Tuning an antibody against a RovC-like DNA binding domain

The starting design is an antibody Fv set against a mostly helical surface of its target, the T6SS transcription factor RovC-like DNA binding domain-containing protein from Alphaproteobacteria.

Target: MGQADFLDEPPHSEHLTEYDRAHFETYLRLLDAEADAAHWAEAVRMIFGLDPEEQPDRAQHIHQTHLARAHWMTENGYRDLLRSAYH

Starting design: VH: QVQLVQSGAEVKKPGASVKVSCKAFGYTSTFYLAHWVRQAPGQGLEWVGWIIFSYSYANYAQKFQGRVTMTRDTSISTAYMELSRLRSDDTAVYYCARDSIDPELDELEMYWGQGTMVTVSS VL: DIQMTQSPSSVSASVGDRVTIACRASQSIGSNLNWYQQRPGKAPQLLIYAASRLESGVPSRFSGSGSGTDFTLTINSLQPEDFATYYCQQDKVSPLTFGGGTKLEIK

A model of the two together, with the target as the first chain:
Amino acid sequence: MGQADFLDEPPHSEHLTEYDRAHFETYLRLLDAEADAAHWAEAVRMIFGLDPEEQPDRAQHIHQTHLARAHWMTENGYRDLLRSAYH
Amino acid sequence: QVQLVQSGAEVKKPGASVKVSCKAFGYTSTFYLAHWVRQAPGQGLEWVGWIIFSYSYANYAQKFQGRVTMTRDTSISTAYMELSRLRSDDTAVYYCARDSIDPELDELEMYWGQGTMVTVSS
Amino acid sequence: DIQMTQSPSSVSASVGDRVTIACRASQSIGSNLNWYQQRPGKAPQLLIYAASRLESGVPSRFSGSGSGTDFTLTINSLQPEDFATYYCQQDKVSPLTFGGGTKLEIK
């Protein structure tokens, strides 16, 4: 489940984690939003289902950490994900 | 079967830009990357970057960051690479290659275009 | 950037010979290693991915082995059509660097 199961930060690891696998689509949507120059608050609302006005510091942090992990994934983890057996 | 057909050879002057296209014919998977790889005359292969074709995100080698833009048009199954501020050492054959990103596939399938010669000379 | 070092840079061999080509990564890449064949004037073609998996349509005389930093491509019973340049490439960490190539010449 993607919406209510987000951590404030993805687990830090040099390898793909189960959290990463569960949020693969989220990472791709974040990268698309960045490529489209979307404002972080819009991305957080659309992708995480969070209201950025309720806890703006937390919402911005969630956006920043997941986007950073998404970049890491495309630079380090994408081929491993593609090669790992899906269930 | 899948074929990738690239645009024709280009001759450019230093400082110009070039945009190379790569059109796919045949089956395409749910997820795929379009890679761009270049080869200067008599030299080895050099990775330029990739774009996630079903999404718009692109990843570039740092060497090309700021000079390269990769885009795609999903309606005509075409990927593009634009390289700006050309210099003579950008003279190379530019190849596109596609591989499958479907997370349910257990094997990699890759197809290459025929290459596009880009010559940069004064 | 991960540097990929191939050896030898060229090799001359006869039809029927067994040829091995080495590829070394400057840091561990697990099994994220591809092998390509490039015939003169042609685009590269994928031979092997994930260090040891043959791409569809590749003859069984090609095989790959290794993990971590040291990898080998083997061609058993060399054929005239195997005259080409061979490249390794790591695809674990961007940029997806290639080795310098090994030119295989048929005696």

Numbering runs sequentially along each chain. The heavy chain's CDR-H1 and CDR-H2 loops cover target L28, D32, T74 and Y78, while CDR-H3 reaches R79, L82 and Y86. The light chain's CDR-L3 meets target E75 and R79.

All structures and binding outcomes here are computed, not measured. Each trial makes swaps in the parent sequence, meaning the best design so far.

Problem 1: Heavy-chain W50 rests against target T74, and heavy-chain D106 grazes target R83. Are W50->S and D106->N likely to reinforce the interaction?

Solution: No, they likely undermine it. The variant cannot be placed reliably on the target. Losing the broad tryptophan ring may leave a gap, though neither swap is tested alone.

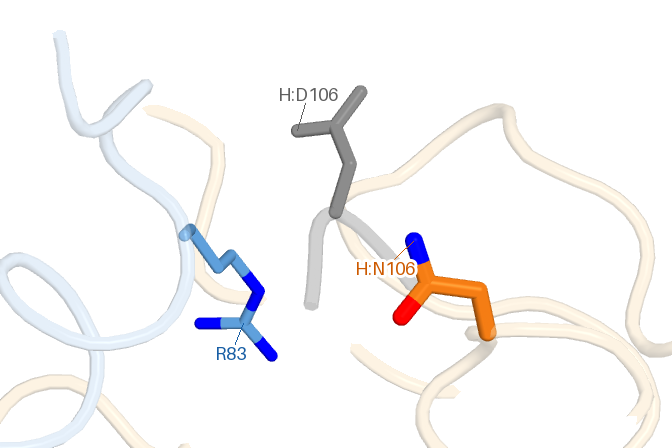
Heavy-chain D106->N near target R83, overlaid on the parent's pose, with the old side chain gray, the new one orange and target residues blue. The close-ups each come from a single predicted structure, whose polar contacts are dashed; the text goes by what most predictions agree on, which may be fewer bonds.

Problem 2: Heavy-chain D99 forms a salt bridge with target R79, while heavy-chain D102 has no lasting contact. Light-chain N32 brushes R79, and light-chain S94 shares a backbone hydrogen bond with target E75. Any binding penalty from heavy-chain D99->T and D102->S with light-chain N32->S and S94->K?

Solution: Yes, a large predicted penalty, with no dependable structure. Removing two acids and adding a lysine may suit this arginine-bearing surface poorly.

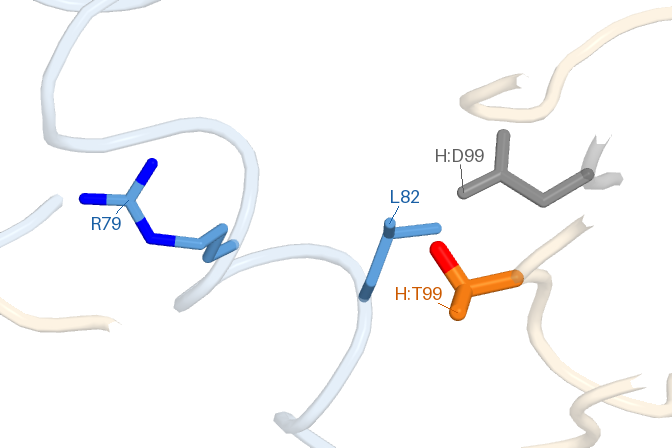
Heavy-chain D99->T beside target R79 and L82.

Problem 3: Heavy-chain F31 leans on target L28, which heavy-chain I52 only skims. Light-chain D91 pairs with target R79, and light-chain A50 has no regular partner. Do heavy-chain F31->A and I52->V with light-chain A50->E and D91->E enhance binding?

Solution: No, they reduce predicted binding. The new contacts are uncertain, but smaller side chains plausibly leave the hydrophobic L28 less covered.

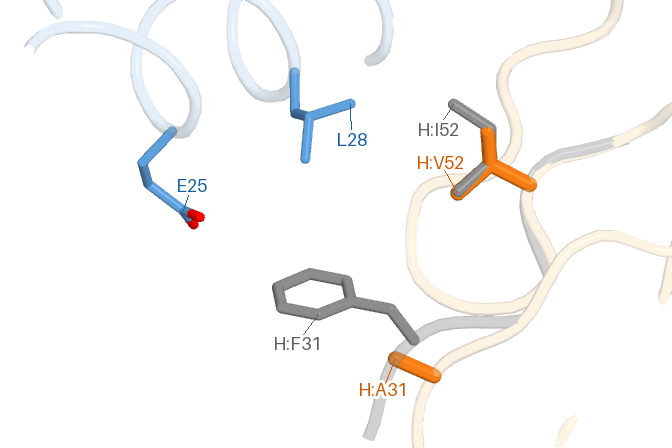
Heavy-chain F31->A and I52->V near target E25 and L28, overlaid on the parent's pose.

Problem 4: Heavy-chain S56 hydrogen-bonds to target D32, and light-chain D91 offsets the charge of target R79. Are heavy-chain S56->Y and light-chain D91->Q likely to reinforce the interaction?

Solution: No, it is likely undermined severely, and no clear pose emerges. Neutral glutamine cannot keep the salt bridge, which may be part of the cost.

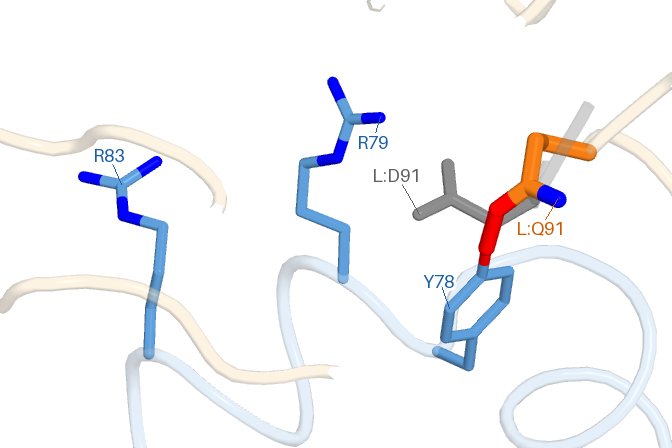
Light-chain D91->Q with target Y78, R79 and R83.

Problem 5: Heavy-chain Y57 nestles against target L31, H71 and T74, hydrogen-bonding to H71. Light-chain S94 holds target E75. Any penalty from heavy-chain Y57->T and light-chain S94->K?

Solution: Yes, a penalty is predicted. The placement is unreliable, but threonine is probably too short to span what the ring covers.

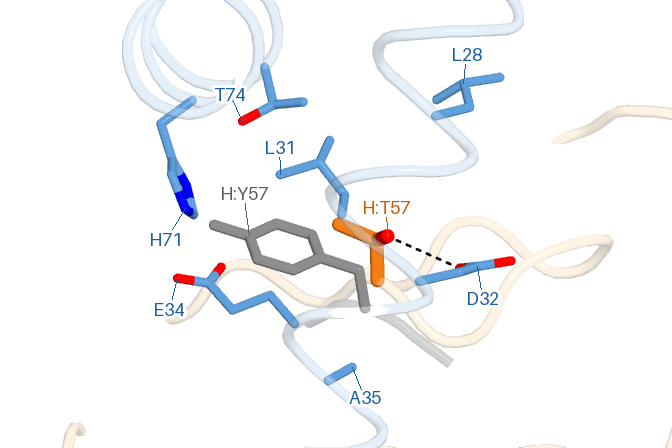
Heavy-chain Y57->T among target residues including L31, D32, H71 and T74.

Problem 6: Heavy-chain P103 lies against target Y86, and heavy-chain L105 makes no persistent contact. Light-chain D91 and S94 engage target R79 and E75. Do heavy-chain P103->I and L105->A with light-chain D91->S and S94->A enhance binding?

Solution: No, computed binding falls sharply. With no trustworthy structure, losing the acid beside R79 is only one suspect among four.

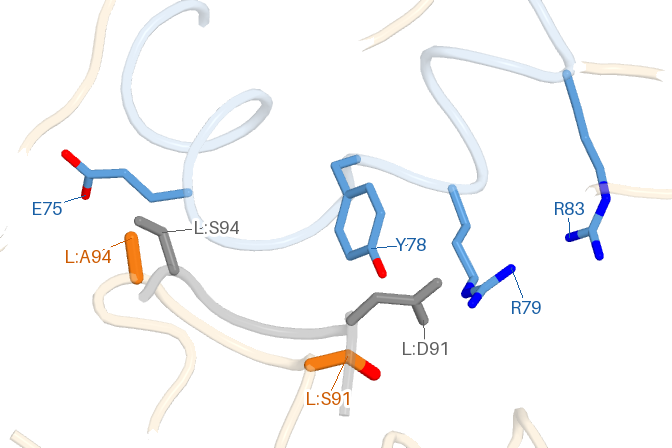
Light-chain D91->S and S94->A with target E75, Y78, R79 and R83.

Problem 7: Heavy-chain P103 meets target Y86, while light-chain K92 lightly touches the target's E75, N76 and G77. Are heavy-chain P103->I and light-chain K92->Y likely to reinforce the interaction?

Solution: No, they likely weaken it. Proline may help hold CDR-H3 in shape, but there are no reliable new contacts to explain the result.

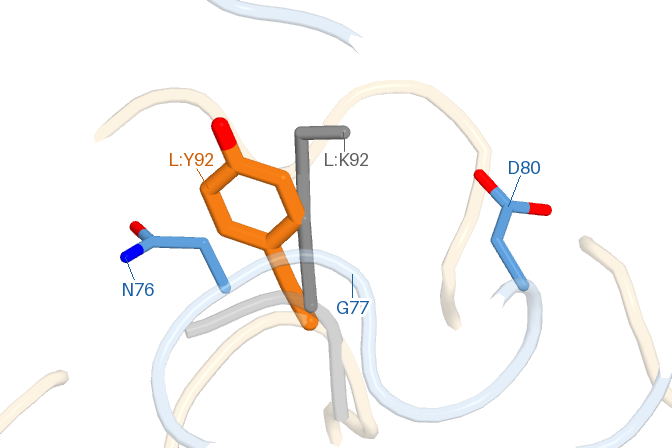
Light-chain K92->Y near target N76, G77 and D80.

Problem 8: Heavy-chain E104 has no stable contact, and light-chain S94 sits against target E75. Any penalty from heavy-chain E104->R and light-chain S94->T?

Solution: Yes, modelled binding suffers, and the pose is unsettled. The charge reversal may be unwelcome near the target's arginines. The starting design remains the parent sequence.

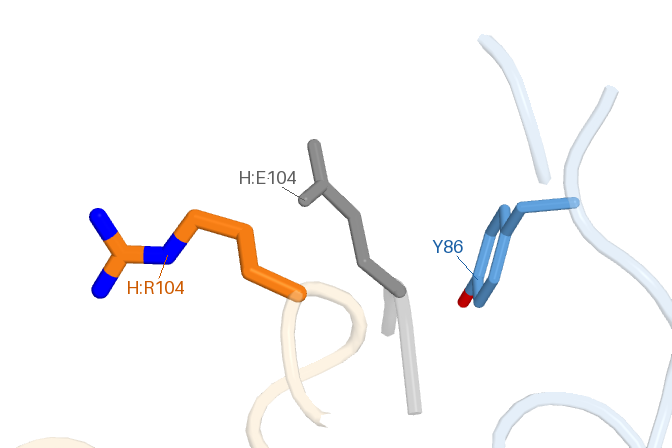
Heavy-chain E104->R near target Y86, overlaid on the parent's pose.

Problem 9: In CDR-H3, heavy-chain I101 touches target L82, and heavy-chain L108 touches target R79. Do I101->Y and L108->F enhance binding?

Solution: Yes, they greatly enhance predicted binding, and both enter the parent sequence. Y101 covers target L82, R83 and Y86, while F108 covers R79, L82 and R83. Elsewhere, heavy-chain N59 hydrogen-bonds to the target T74 backbone, heavy-chain D99 meets target Y78, and light-chain Y49 meets R79. Flat rings probably suit this helix because they can lie against both leucine and arginine.

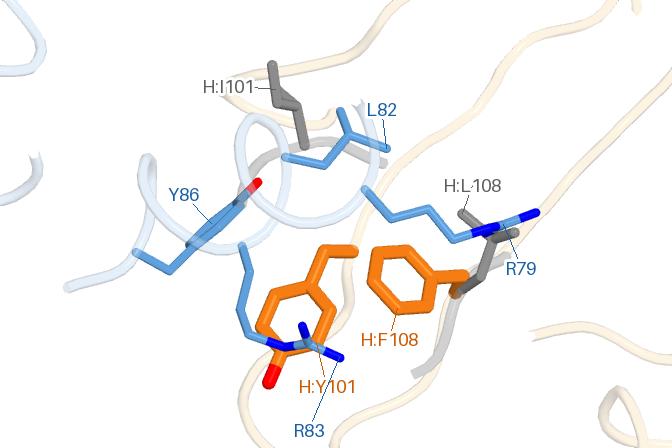
Heavy-chain I101->Y and L108->F with target R79, L82, R83 and Y86, the old binder overlaid on the new pose.

Problem 10: Heavy-chain Y57 contacts target L31, D32, H71 and T74, and heavy-chain Y101 spans target L82, R83 and Y86. Are Y57->H and Y101->I likely to reinforce the interaction?

Solution: No, it is likely much weaker. H57 keeps L31 and T74 but loses H71 and D32. I101 keeps the same neighbors, and both it and heavy-chain F31 gain backbone hydrogen bonds to Y86. Isoleucine may nonetheless fill the space less well than a ring.

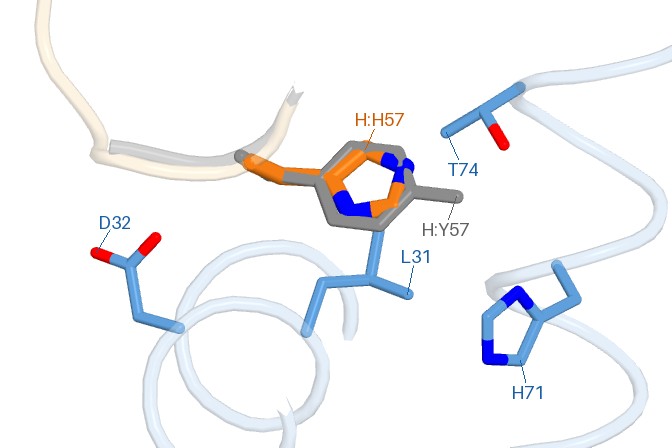
Heavy-chain Y57->H with target L31, D32, H71 and T74.

Problem 11: Heavy-chain S56 and Y57 hydrogen-bond to target D32, with Y57 also bonding to H71. Heavy-chain D99 engages target Y78, R79 and L82, and light-chain S94 holds target E75. Any penalty from heavy-chain S56->R, Y57->H and D99->S with light-chain S94->V?

Solution: None; it's a predicted bonus, and all four join the parent sequence. R56 keeps a backbone bond to D32 and adds a salt bridge to target D36. H57 gives up H71 but hydrogen-bonds to target T74, V94 preserves the E75 contacts, and S99 loses the R79 salt bridge. Heavy-chain F31 and L33 now reach target L81. Matching arginine to the acidic patch may outweigh the losses, though no swap is isolated.

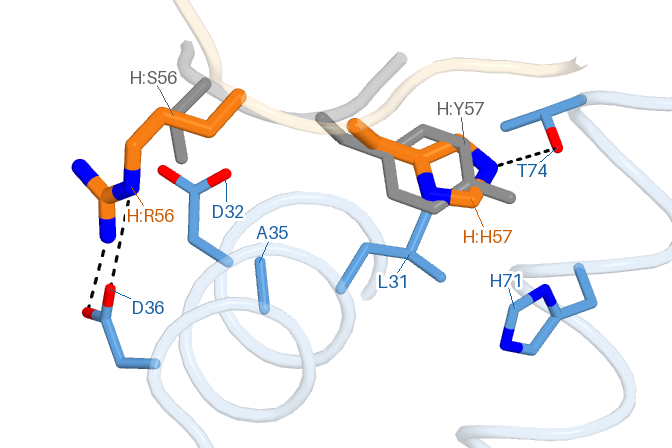
Heavy-chain S56->R and Y57->H with target residues including D32, D36, H71 and T74.

Problem 12: Heavy-chain S99 just grazes target Y78 and L82, while heavy-chain F108 presses against target R79, L82 and R83. Do S99->Y and F108->Q enhance binding?

Solution: No, predicted binding drops steeply. Y99 touches L82, and Q108 trades the ring's packing for a hydrogen bond to R79. Light-chain N34 and Y49 lose R79, and heavy-chain L33 loses target L81. A polar contact seems a poor substitute for the ring, and the bulky tyrosine may also disturb the fit.

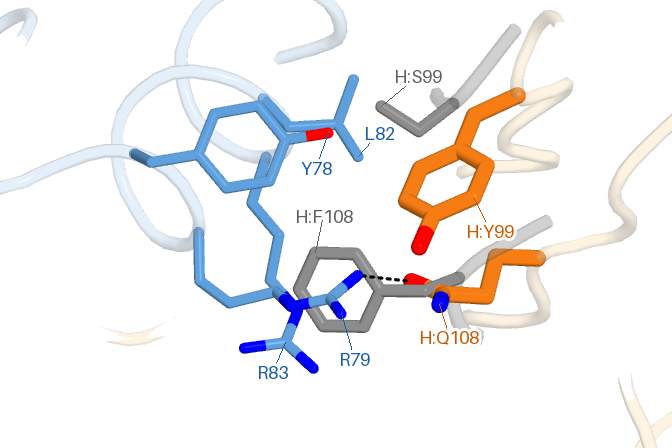
Heavy-chain S99->Y and F108->Q with target Y78, R79, L82 and R83.

Problem 13: Heavy-chain S100 skims target L82, and heavy-chain Y101 lies across target L82, R83 and Y86. Are S100->G and Y101->I likely to reinforce the interaction?

Solution: No, they likely undermine it badly. Both positions keep their neighbors, and new hydrogen bonds reach target Y78 and Y86. However, heavy-chain L33 and F108 lose target L81 and R83 respectively, and light-chain K92 loses its backbone bond to target G77. Another large drop involving Y101->I suggests the ring matters, although glycine may also loosen the loop.

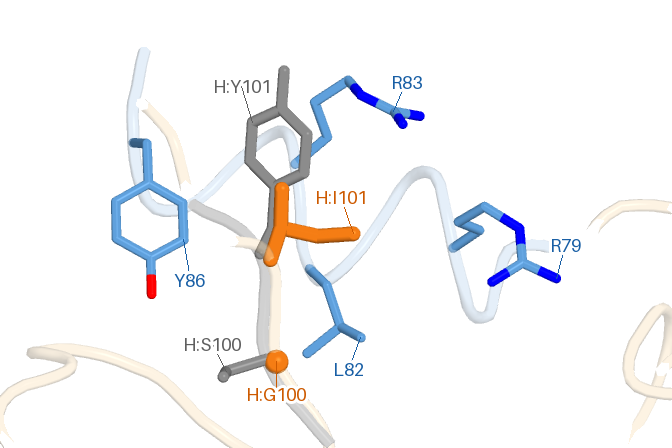
Heavy-chain S100->G and Y101->I with target R79, L82, R83 and Y86.

Problem 14: Heavy-chain F108 covers target R79, L82 and R83, while light-chain N32 now has no consistent contact. Any penalty from heavy-chain F108->L and light-chain N32->Y?

Solution: Yes, a penalty is expected. Y32 settles against target G77 and R79 and hydrogen-bonds to D80, and heavy-chain Y101 bonds to R83. But L108 reaches only R79, light-chain Y49 loses R79, and heavy-chain L33 loses target L81. The gains apparently cannot repay the lost packing.

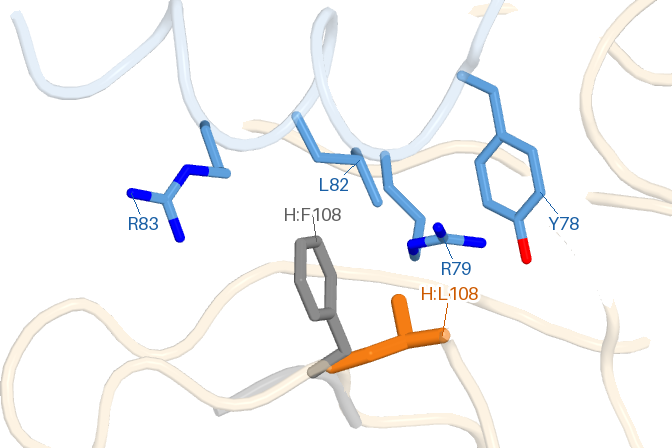
Heavy-chain F108->L with target Y78, R79, L82 and R83.

Problem 15: Heavy-chain F31 sits among target F24, L28, L81, L82 and A85, and heavy-chain N59 hydrogen-bonds to target T74. Do F31->R and N59->Q enhance binding?

Solution: No, they greatly reduce modelled binding. Q59 keeps the T74 bond, but R31 abandons most of the hydrophobic cluster for contacts and hydrogen bonds with target A85 and Y86. A charged side chain probably fits this oily pocket poorly.

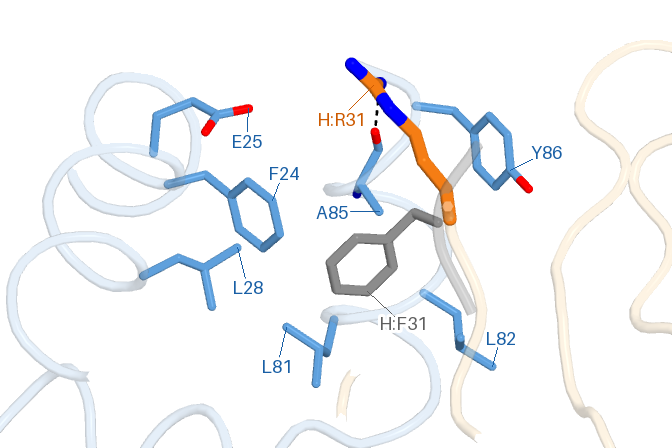
Heavy-chain F31->R with target residues including F24, L28, L81, A85 and Y86.

The best design comes from trial 11, with predicted binding far better than at the start. It carries heavy-chain S56->R, Y57->H, D99->S, I101->Y and L108->F, plus light-chain S94->V.

Final design: VH: QVQLVQSGAEVKKPGASVKVSCKAFGYTSTFYLAHWVRQAPGQGLEWVGWIIFSYRHANYAQKFQGRVTMTRDTSISTAYMELSRLRSDDTAVYYCARSSYDPELDEFEMYWGQGTMVTVSS VL: DIQMTQSPSSVSASVGDRVTIACRASQSIGSNLNWYQQRPGKAPQLLIYAASRLESGVPSRFSGSGSGTDFTLTINSLQPEDFATYYCQQDKVVPLTFGGGTKLEIK

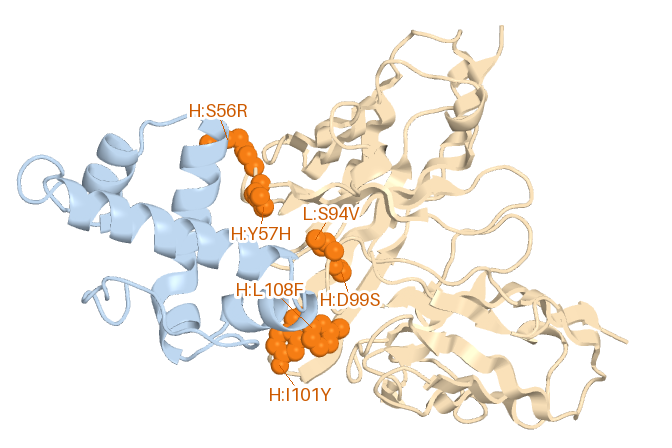
The final complex, with the target pale blue, the binder pale orange and side chains that differ from the start as orange spheres.

Because the swaps come in groups, the lessons for single positions are inferences. The predictions favor aromatic rings at the center of the interface: heavy-chain F31 in the hydrophobic pocket around target L28 and L81, and heavy-chain Y101 and F108 along the target helix from R79 to Y86. Heavy-chain L33, H35 and W50 and light-chain L96 surround target Y78.

Around that core, they favor matched charges, with light-chain D91 facing target R79 and heavy-chain R56 facing target D32 and D36. Heavy-chain position 57 appears to suit a ring against target L31 and T74, while light-chain K92 and V94 hold target G77 and E75 through their backbones. The predictions disfavor shrinking the central rings, replacing them with polar side chains, or altering light-chain D91. Extra hydrogen bonds do not appear to make up for lost aromatic packing at the core.